# Reshaping an antibody against phosphocarrier protein HPr

Our target was phosphocarrier protein HPr from Anaerolineaceae: MKELNIYLNNQSGLHARPAKNFVNFVKEYSSDIAVLHGGKKANGKSLISILTLGVESGSTIKIEITGEDEEAAFSSLKESIEKGLLGE

We began with this antibody Fv, its heavy chain (HC) and light chain (LC) each numbered sequentially: VH: QVQLQQSGAELVKPGASVKLSCKASGYTFTDYQMYWVKQRPGQGLEWIGEINPEISYTNFNEKFKSKATLTVDKSSSTAYMQLSSLTSEDSAVYYCTRGLSSGYWGQGTLVTVSA VL: DIQMTQSPASLSVSVGETVTITCRASENIVGRLAWYQQKQGKSPQLLVYAASYLADGVPSRFSGSGSGTQYSLKINSLQSEDFGSYYCQHSYGDPPTFGGGTKLEIK

Modelled complex:
Amino acid sequence: MKELNIYLNNQSGLHARPAKNFVNFVKEYSSDIAVLHGGKKANGKSLISILTLGVESGSTIKIEITGEDEEAAFSSLKESIEKGLLGE
Amino acid sequence: QVQLQQSGAELVKPGASVKLSCKASGYTFTDYQMYWVKQRPGQGLEWIGEINPEISYTNFNEKFKSKATLTVDKSSSTAYMQLSSLTSEDSAVYYCTRGLSSGYWGQGTLVTVSA
Amino acid sequence: DIQMTQSPASLSVSVGETVTITCRASENIVGRLAWYQQKQGKSPQLLVYAASYLADGVPSRFSGSGSGTQYSLKINSLQSEDFGSYYCQHSYGDPPTFGGGTKLEIK
Repeated sequence: MKELNIYLNNQSGLHARPAKNFVNFVKEYSSDIAVLHGGKKANGKSLISILTLGVESGSTIKIEITGEDEEAAFSSLKESIEKGLLGE
Repeated sequence: QVQLQQSGAELVKPGASVKLSCKASGYTFTDYQMYWVKQRPGQGLEWIGEINPEISYTNFNEKFKSKATLTVDKSSSTAYMQLSSLTSEDSAVYYCTRGLSSGYWGQGTLVTVSA
Repeated sequence: DIQMTQSPASLSVSVGETVTITCRASENIVGRLAWYQQKQGKSPQLLVYAASYLADGVPSRFSGSGSGTQYSLKINSLQSEDFGSYYCQHSYGDPPTFGGGTKLEIK
């Protein structure tokens, strides 16, 4: 399992376009993706699950990645978030 | 077993519309986006657009935004693509596929636009 | 749009040879590169995803490599069933785009 902790300093947190971008990004990998915030756990591959999580800007989320391709998913996701996958 | 079964070949006149279907089985239909891809005879592949079956959210390649309309029917686990104002440039094989970098593709639907 | 430049456009080779097909992206695609094989009259079949991960059931004579903007598919000891067309596709940007294809023919 790989873990990624992300502080959201973007305008929208994990709503609308950031949520869509995140879900579309992680669905390519066979690994299970979970997003944790506020004691809740969301399926990272479900747009409704992510939107229901209600993550606002200024929040920290944890992303858990487990599976055969977890190293590629972790590395690509980390680099893409640094490059603005979730917006600014 | 994941299967994507596409509708049969279409022979249509210029200016008409056609609605193609892609019936999914072997997985939870709303868990994966459905993508549509165009291939002209002897040519490469072009991404048309995608639909999230859970909430019917769509995203299109700008090239196809005015050409294609994507819908789903959750109760039958079927995705649809309507192509409008057909021209000879729309003659192609059209595929549905489950997600990007997918191992699951429909068998393709040949659309022939002929005067 | 991210442009995918695939080369060569075609190859005529014999069974048992080793082949390398290349794909260059116009910008960094962070390893999000797939390779497909397509036989005439059939749908594309996934060979490689995430640059180097073989899809289920794909023989080990296929391998993918690359990072950033430069990617390759290598086929060792070509078999008769390997002839067909090959496409790269990125899944990083919007829209996803495909390379122009490589037709692999029996010499």

Every structure and binding effect here was predicted by computation rather than measured.

## Design 1: LC Tyr53 to Thr

Threonine at LC position 53 was predicted to diminish binding sharply. The tyrosine, in CDR-L2, had rested against target Asp69 and Ala72. With threonine, no reliable pose emerged, perhaps because it could not cover that surface.

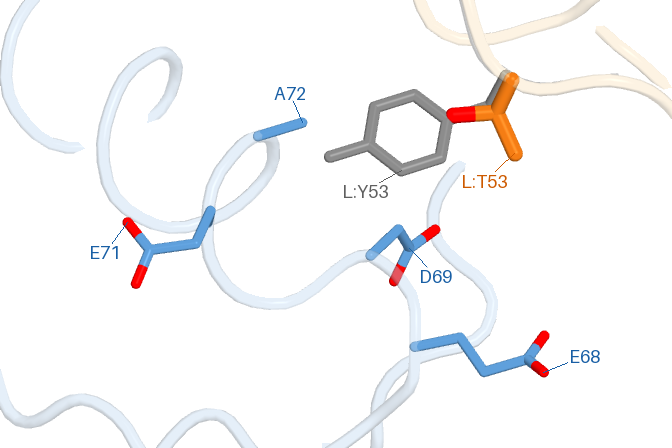
LC Tyr53 to Thr on the earlier pose near target Asp69 and Ala72, with the old side chain gray, the new orange and target residues blue. Each close-up shows one of several predicted models, with close polar atoms joined by dashes; a bond that most other predictions lack is treated as absent in the text.

## Design 2: HC Tyr32 to His, Asn52 to Asp and Tyr57 to Glu

With these three replacements, predicted affinity increased, giving us a new running best. Where HC Tyr57 had leaned on target Lys20, glutamate formed a salt bridge. HC positions 32 and 52 still only grazed target Lys27 and Leu47, respectively. The charge pair was a plausible explanation, though never tested alone.

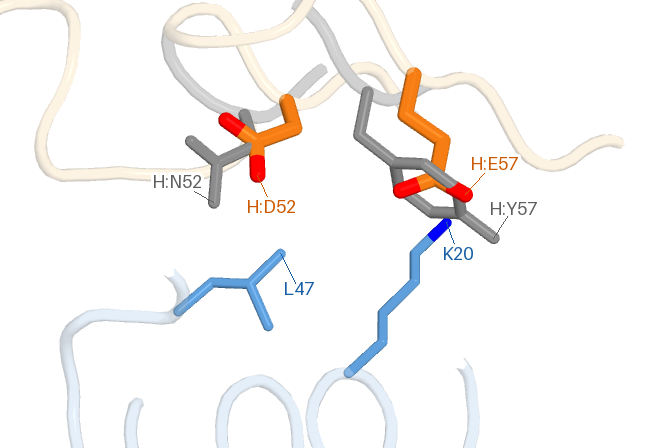
HC Tyr57 to Glu and Asn52 to Asp, with target Lys20 and Leu47.

## Design 3: HC Leu100 to Phe; LC Gly31 to Ile

This pair was predicted to boost binding and was carried forward. HC Phe100 lay against target Glu28, where leucine had lacked a steady partner, and LC Ile31 settled onto target Ser76, which glycine had only brushed.

Added hydrophobic bulk may have helped, but notice that the pose also shifted. HC Thr30 took over the backbone hydrogen bond to target Lys27 from HC Asp31, which now met target Asn43 and Lys45.

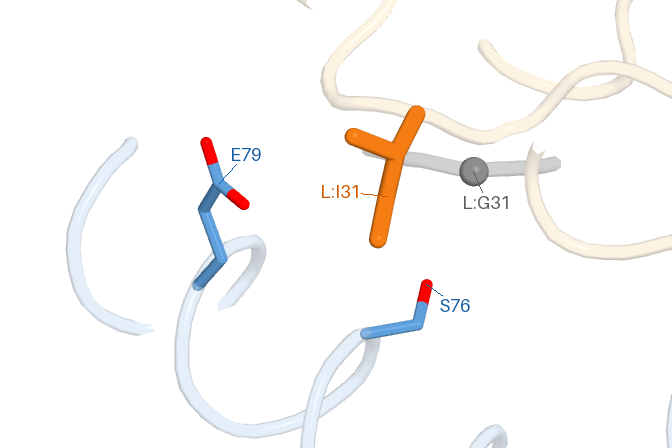
LC Gly31 to Ile beside target Ser76 and Glu79.

## Design 4: LC Tyr53 to Asn

The asparagine design was predicted to bind more weakly than the running best. Tyrosine had covered target Glu71 and Ala72, whereas asparagine scarcely reached Ala72, and LC Val30 lost target Lys83. Again, a smaller side chain seemed a poor substitute on this helix.

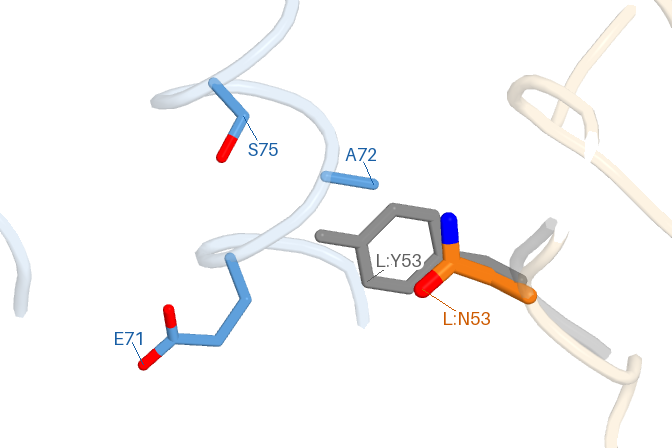
LC Tyr53 to Asn near target Glu71, Ala72 and Ser75.

## Design 5: HC Ser101 to Pro; LC Ile31 to Tyr and Tyr53 to Asn

Here predicted affinity decreased steeply, and the antibody could not be placed with confidence. HC Ser101 had hydrogen-bonded to the backbone of target Glu28, an arrangement that rigid proline might disturb. But LC Ile31, against target Ser76, changed too, and LC Asn53 had already been unfavorable alone.

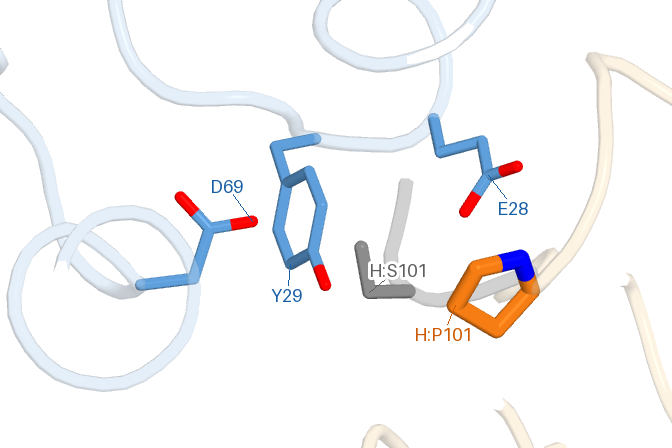
HC Ser101 to Pro on the earlier pose, near target Glu28 and Tyr29.

## Design 6: LC Tyr49 to Leu

Leucine at this framework position was expected to enhance affinity, and the design became the running best. It touched the same target residues as tyrosine: Tyr29, Asp69 and Ala72.

So what changed? Elsewhere, LC Ala50 gained contact with target Ala72, HC His32 hydrogen-bonded to target Lys45, and HC Glu54 to the backbone of target Ile48. The smaller hydrophobic residue may have let both chains seat better.

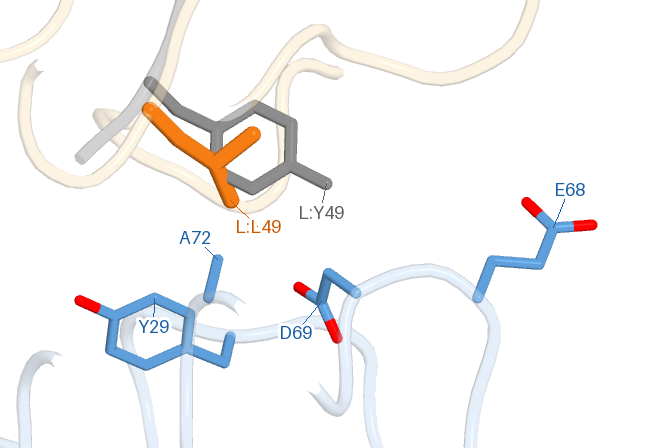
LC Tyr49 to Leu among target Tyr29, Asp69 and Ala72.

## Design 7: HC Thr30 to Glu; LC Arg32 to Val and Leu49 to Lys

Together, these were predicted to diminish binding greatly, leaving no dependable pose. Valine could not reproduce the salt bridge from LC Arg32 to target Glu28, and lysine put a charge where leucine had met target Tyr29 and Ala72. HC Thr30 had bonded to target Lys27 through its backbone, so its part was harder to judge.

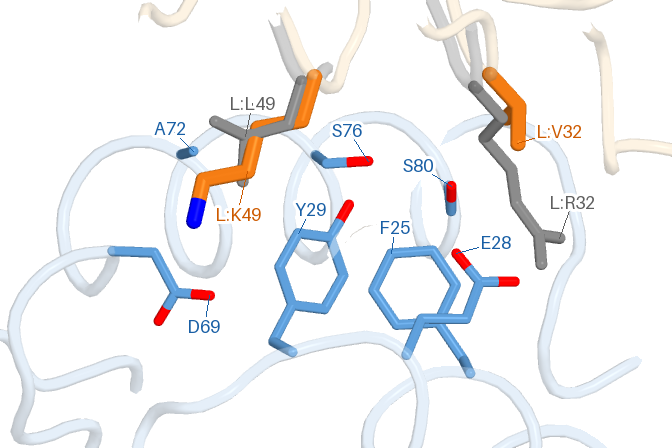
LC Arg32 to Val and Leu49 to Lys on the earlier pose, near target Phe25, Glu28 and Tyr29.

## Design 8: HC Phe100 to Met; LC Val30 to Tyr and Ser91 to Asp

This combination was predicted to bind far more weakly. Consider target Glu28: its hydrogen-bond partner LC Ser91 became an acid, HC Glu50 drew close, and the LC Arg32 salt bridge disappeared. Repulsion plausibly outweighed new hydrogen bonds to Glu28, including one from the HC Met100 backbone. Meanwhile, LC Tyr30 kept target Lys83 but lost Glu79.

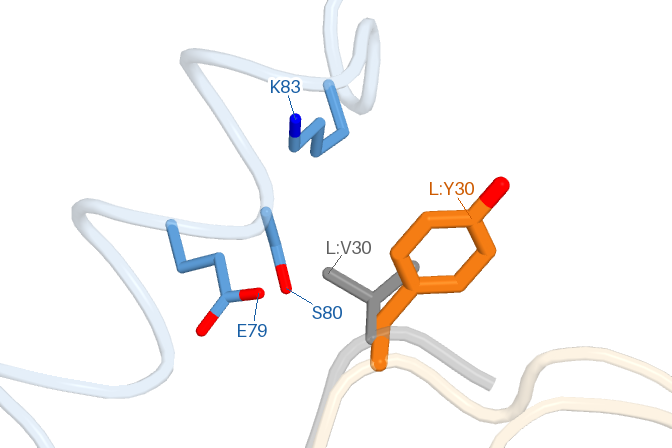
LC Val30 to Tyr alongside target Glu79 and Lys83.

## Design 9: HC Asp31 to Tyr

Tyrosine here was expected to reduce affinity substantially. Yet like aspartate, it hydrogen-bonded to target Asn43 and lay against Lys45. Only the contact between LC Ile31 and target Glu79 was lost, which hardly explained so large an effect.

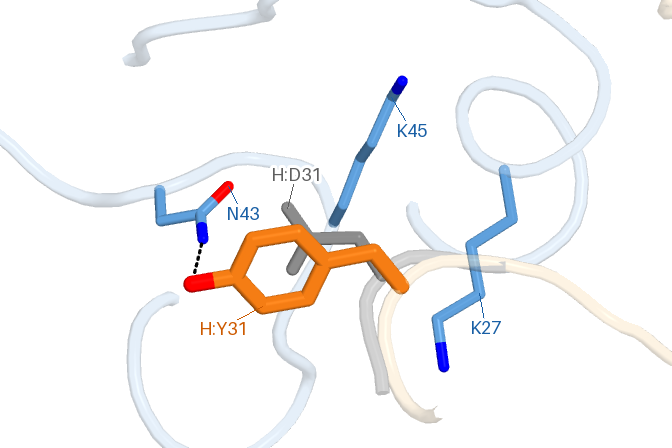
HC Asp31 to Tyr near target Asn43 and Lys45.

## Design 10: LC Tyr53 to His and Asp56 to Thr

Predicted affinity was essentially unchanged, and the running best stood. Histidine kept a ring against target Glu71 and Ala72 but lost tyrosine's contact and hydrogen bond with Ser75. Threonine removed a negative charge near target Glu68. The effects may have cancelled, or both may have been small.

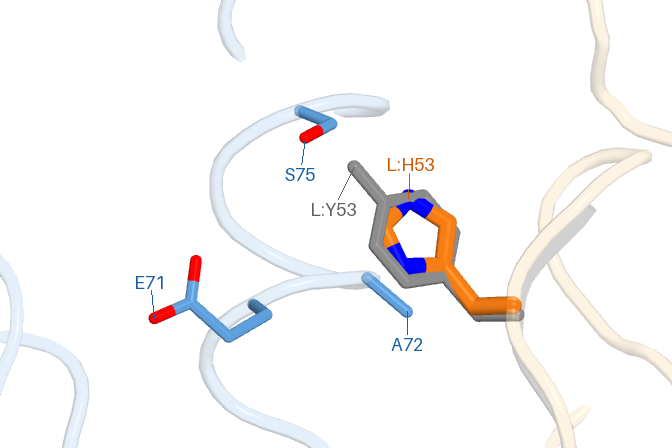
LC Tyr53 to His beside target Glu71, Ala72 and Ser75.

## Design 11: HC Asp31 to Ile, Arg98 to Gly and Phe100 to Trp

A large decrease in predicted affinity followed these replacements. Isoleucine gave up the hydrogen bond to target Asn43, and glycine the one to target Ser30. Bonds from HC His32 and Glu54 went too. Tryptophan reached target Glu28 and Ser30, and HC Ser101 found new partners, apparently without compensating.

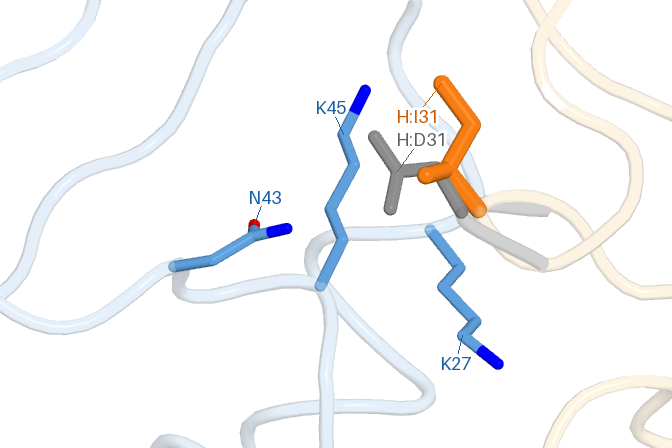
HC Asp31 to Ile near target Lys27, Asn43 and Lys45.

## Design 12: HC Glu54 to His; LC Asp56 to Glu

These two were expected to reduce affinity severely, and no convincing pose was found. HC Glu54 had hydrogen-bonded to target Ser46 and the backbones of Leu47 and Ile48, a network histidine probably could not maintain. The LC replacement retained a negative charge at a position near target Glu68.

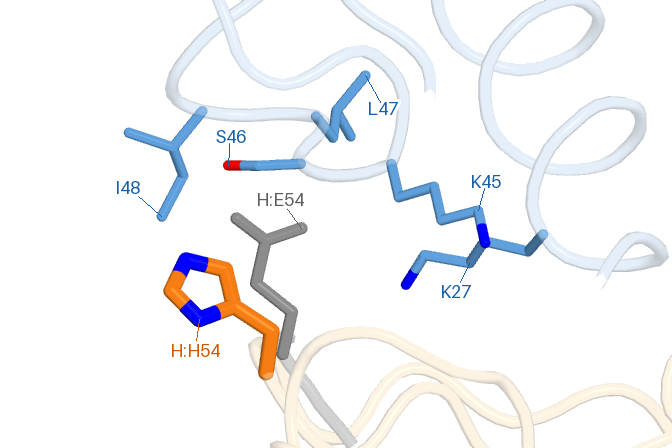
HC Glu54 to His on the earlier pose, beside target Ser46, Leu47 and Ile48.

## Design 13: HC Ser101 to Met; LC Val30 to Glu

This design was predicted to bind about as tightly as the running best and was not kept. Methionine retained target Tyr29 and added Glu28. Glutamate touched target Lys83 without forming a salt bridge and lost Glu79, so the trade may have been even.

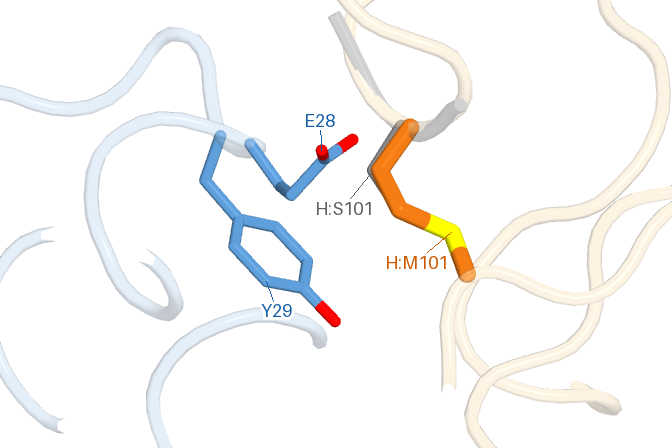
HC Ser101 to Met with target Glu28 and Tyr29.

## Design 14: HC Glu54 to Phe and Glu57 to Arg

Replacing both glutamates was predicted to diminish binding drastically, with the pose left uncertain. Phenylalanine's side chain could not hydrogen-bond to target Ser46, and arginine put a positive charge where glutamate had paired with target Lys20. Either could have contributed.

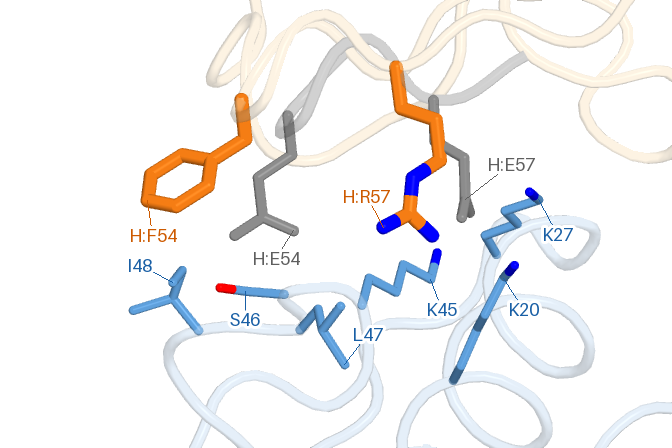
HC Glu54 to Phe and Glu57 to Arg, with target Lys20, Ser46 and Ile48.

## Design 15: LC Arg32 to Tyr

With tyrosine replacing this arginine, predicted affinity decreased sharply, and no trustworthy pose remained. Arginine had done two jobs, lying against target Phe25 and pairing with Glu28. A neutral ring might manage the first, but could not supply the salt bridge.

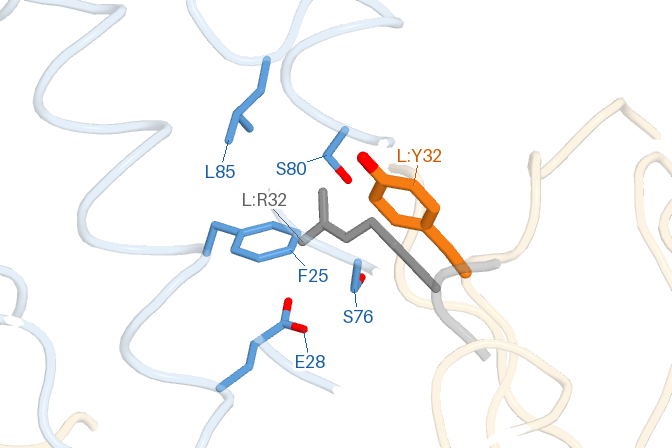
LC Arg32 to Tyr on the earlier pose, near target Phe25 and Glu28.

## Design 16: LC Tyr53 to Arg

The arginine design was predicted to bind much more weakly and had no reliable pose. You might have expected target Glu71 to welcome a positive charge. Taken with threonine, asparagine and histidine, however, the result suggested that a flat ring suited this patch better.

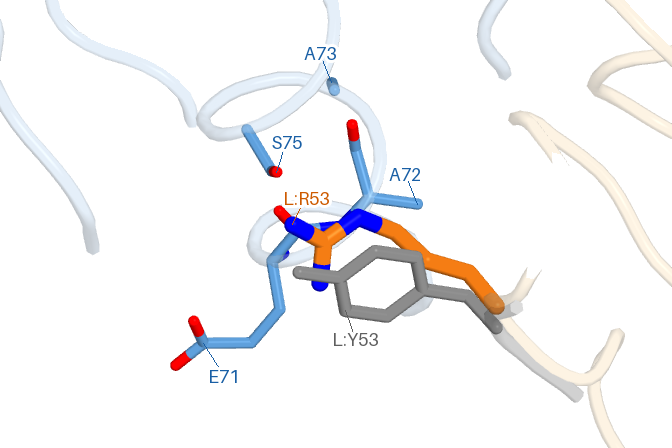
LC Tyr53 to Arg on the earlier pose, near target Glu71, Ala72 and Ser75.

## Design 17: HC Asp31 to Arg; LC Arg32 to Gln and Ala50 to Val

This trio was expected to reduce affinity greatly, and the antibody sat differently. HC Arg31 left target Asn43 and Lys45 for a salt bridge with target Asp32. LC Gln32 kept target Phe25 and reached Ser80 and Leu85, but the Glu28 bridge was gone. LC Val50 lost target Ala72 and made only glancing contacts. The new partners apparently could not replace the old.

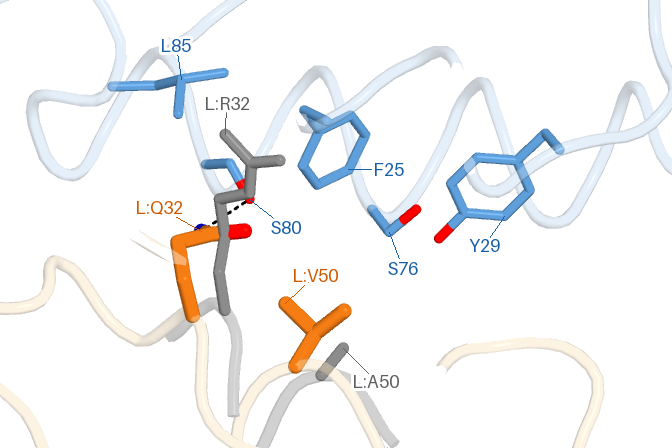
LC Arg32 to Gln and Ala50 to Val near target Phe25, Ser80 and Leu85, with the old binder laid onto the new pose.

## Design 18: HC Asp52 to Glu; LC Ile31 to His

Predicted affinity decreased steeply with this pair, and the pose was unresolved. In the running best, HC Asp52 formed a salt bridge with target Lys27, while LC Ile31 rested on target Ser76 and Glu79. A longer acid may have spoiled the geometry, or histidine may have fitted the helix poorly.

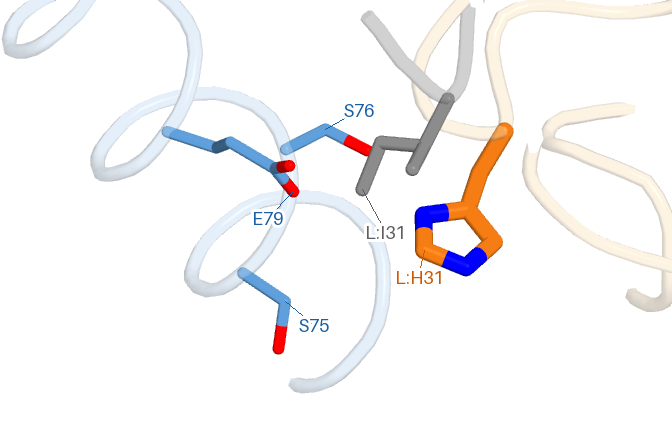
LC Ile31 to His near target Ser76 and Glu79.

## What this target wanted from a binder

The overall best was design 6, predicted to bind far more tightly than the start, with a confidently modelled interface. It carried HC Tyr32 to His, Asn52 to Asp, Tyr57 to Glu and Leu100 to Phe, plus LC Gly31 to Ile and Tyr49 to Leu.

Its sequence was: VH: QVQLQQSGAELVKPGASVKLSCKASGYTFTDHQMYWVKQRPGQGLEWIGEIDPEISETNFNEKFKSKATLTVDKSSSTAYMQLSSLTSEDSAVYYCTRGFSSGYWGQGTLVTVSA VL: DIQMTQSPASLSVSVGETVTITCRASENIVIRLAWYQQKQGKSPQLLVLAASYLADGVPSRFSGSGSGTQYSLKINSLQSEDFGSYYCQHSYGDPPTFGGGTKLEIK

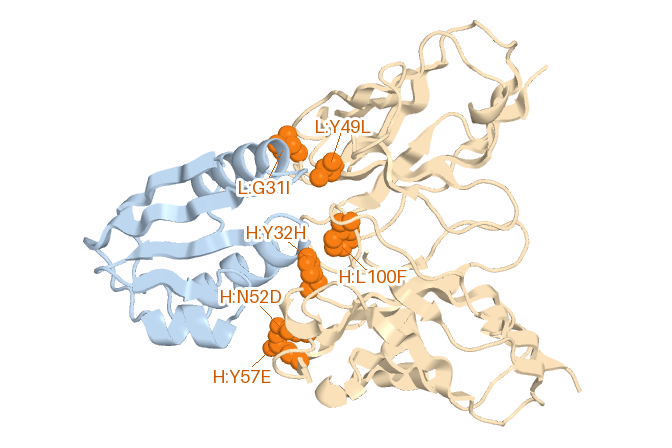
The whole final complex, with the target pale blue, the binder pale orange and side chains differing from the start as orange spheres.

So what should you take away? On the HC, the predictions favored acids at 52 and 57, facing target Lys27 and Lys20. They also favored hydrogen-bonding side chains, HC Asp31, His32 and Glu54, along the target stretch from Asn43 to Ile48.

On the LC, they favored positive Arg32 and neutral Ser91 around target Glu28. Moderately sized hydrophobic residues suited LC 31, against target Ser76 and Glu79, and LC 49, against target Tyr29 and Ala72. LC 53 did best with a ring over target Glu71 and Ala72.

The predictions argued against losing that ring or LC Arg32, and against tyrosine at HC 31. Less directly, since those replacements came in groups, they discouraged crowding target Glu28 with acids or giving up the glutamates at HC 54 and 57.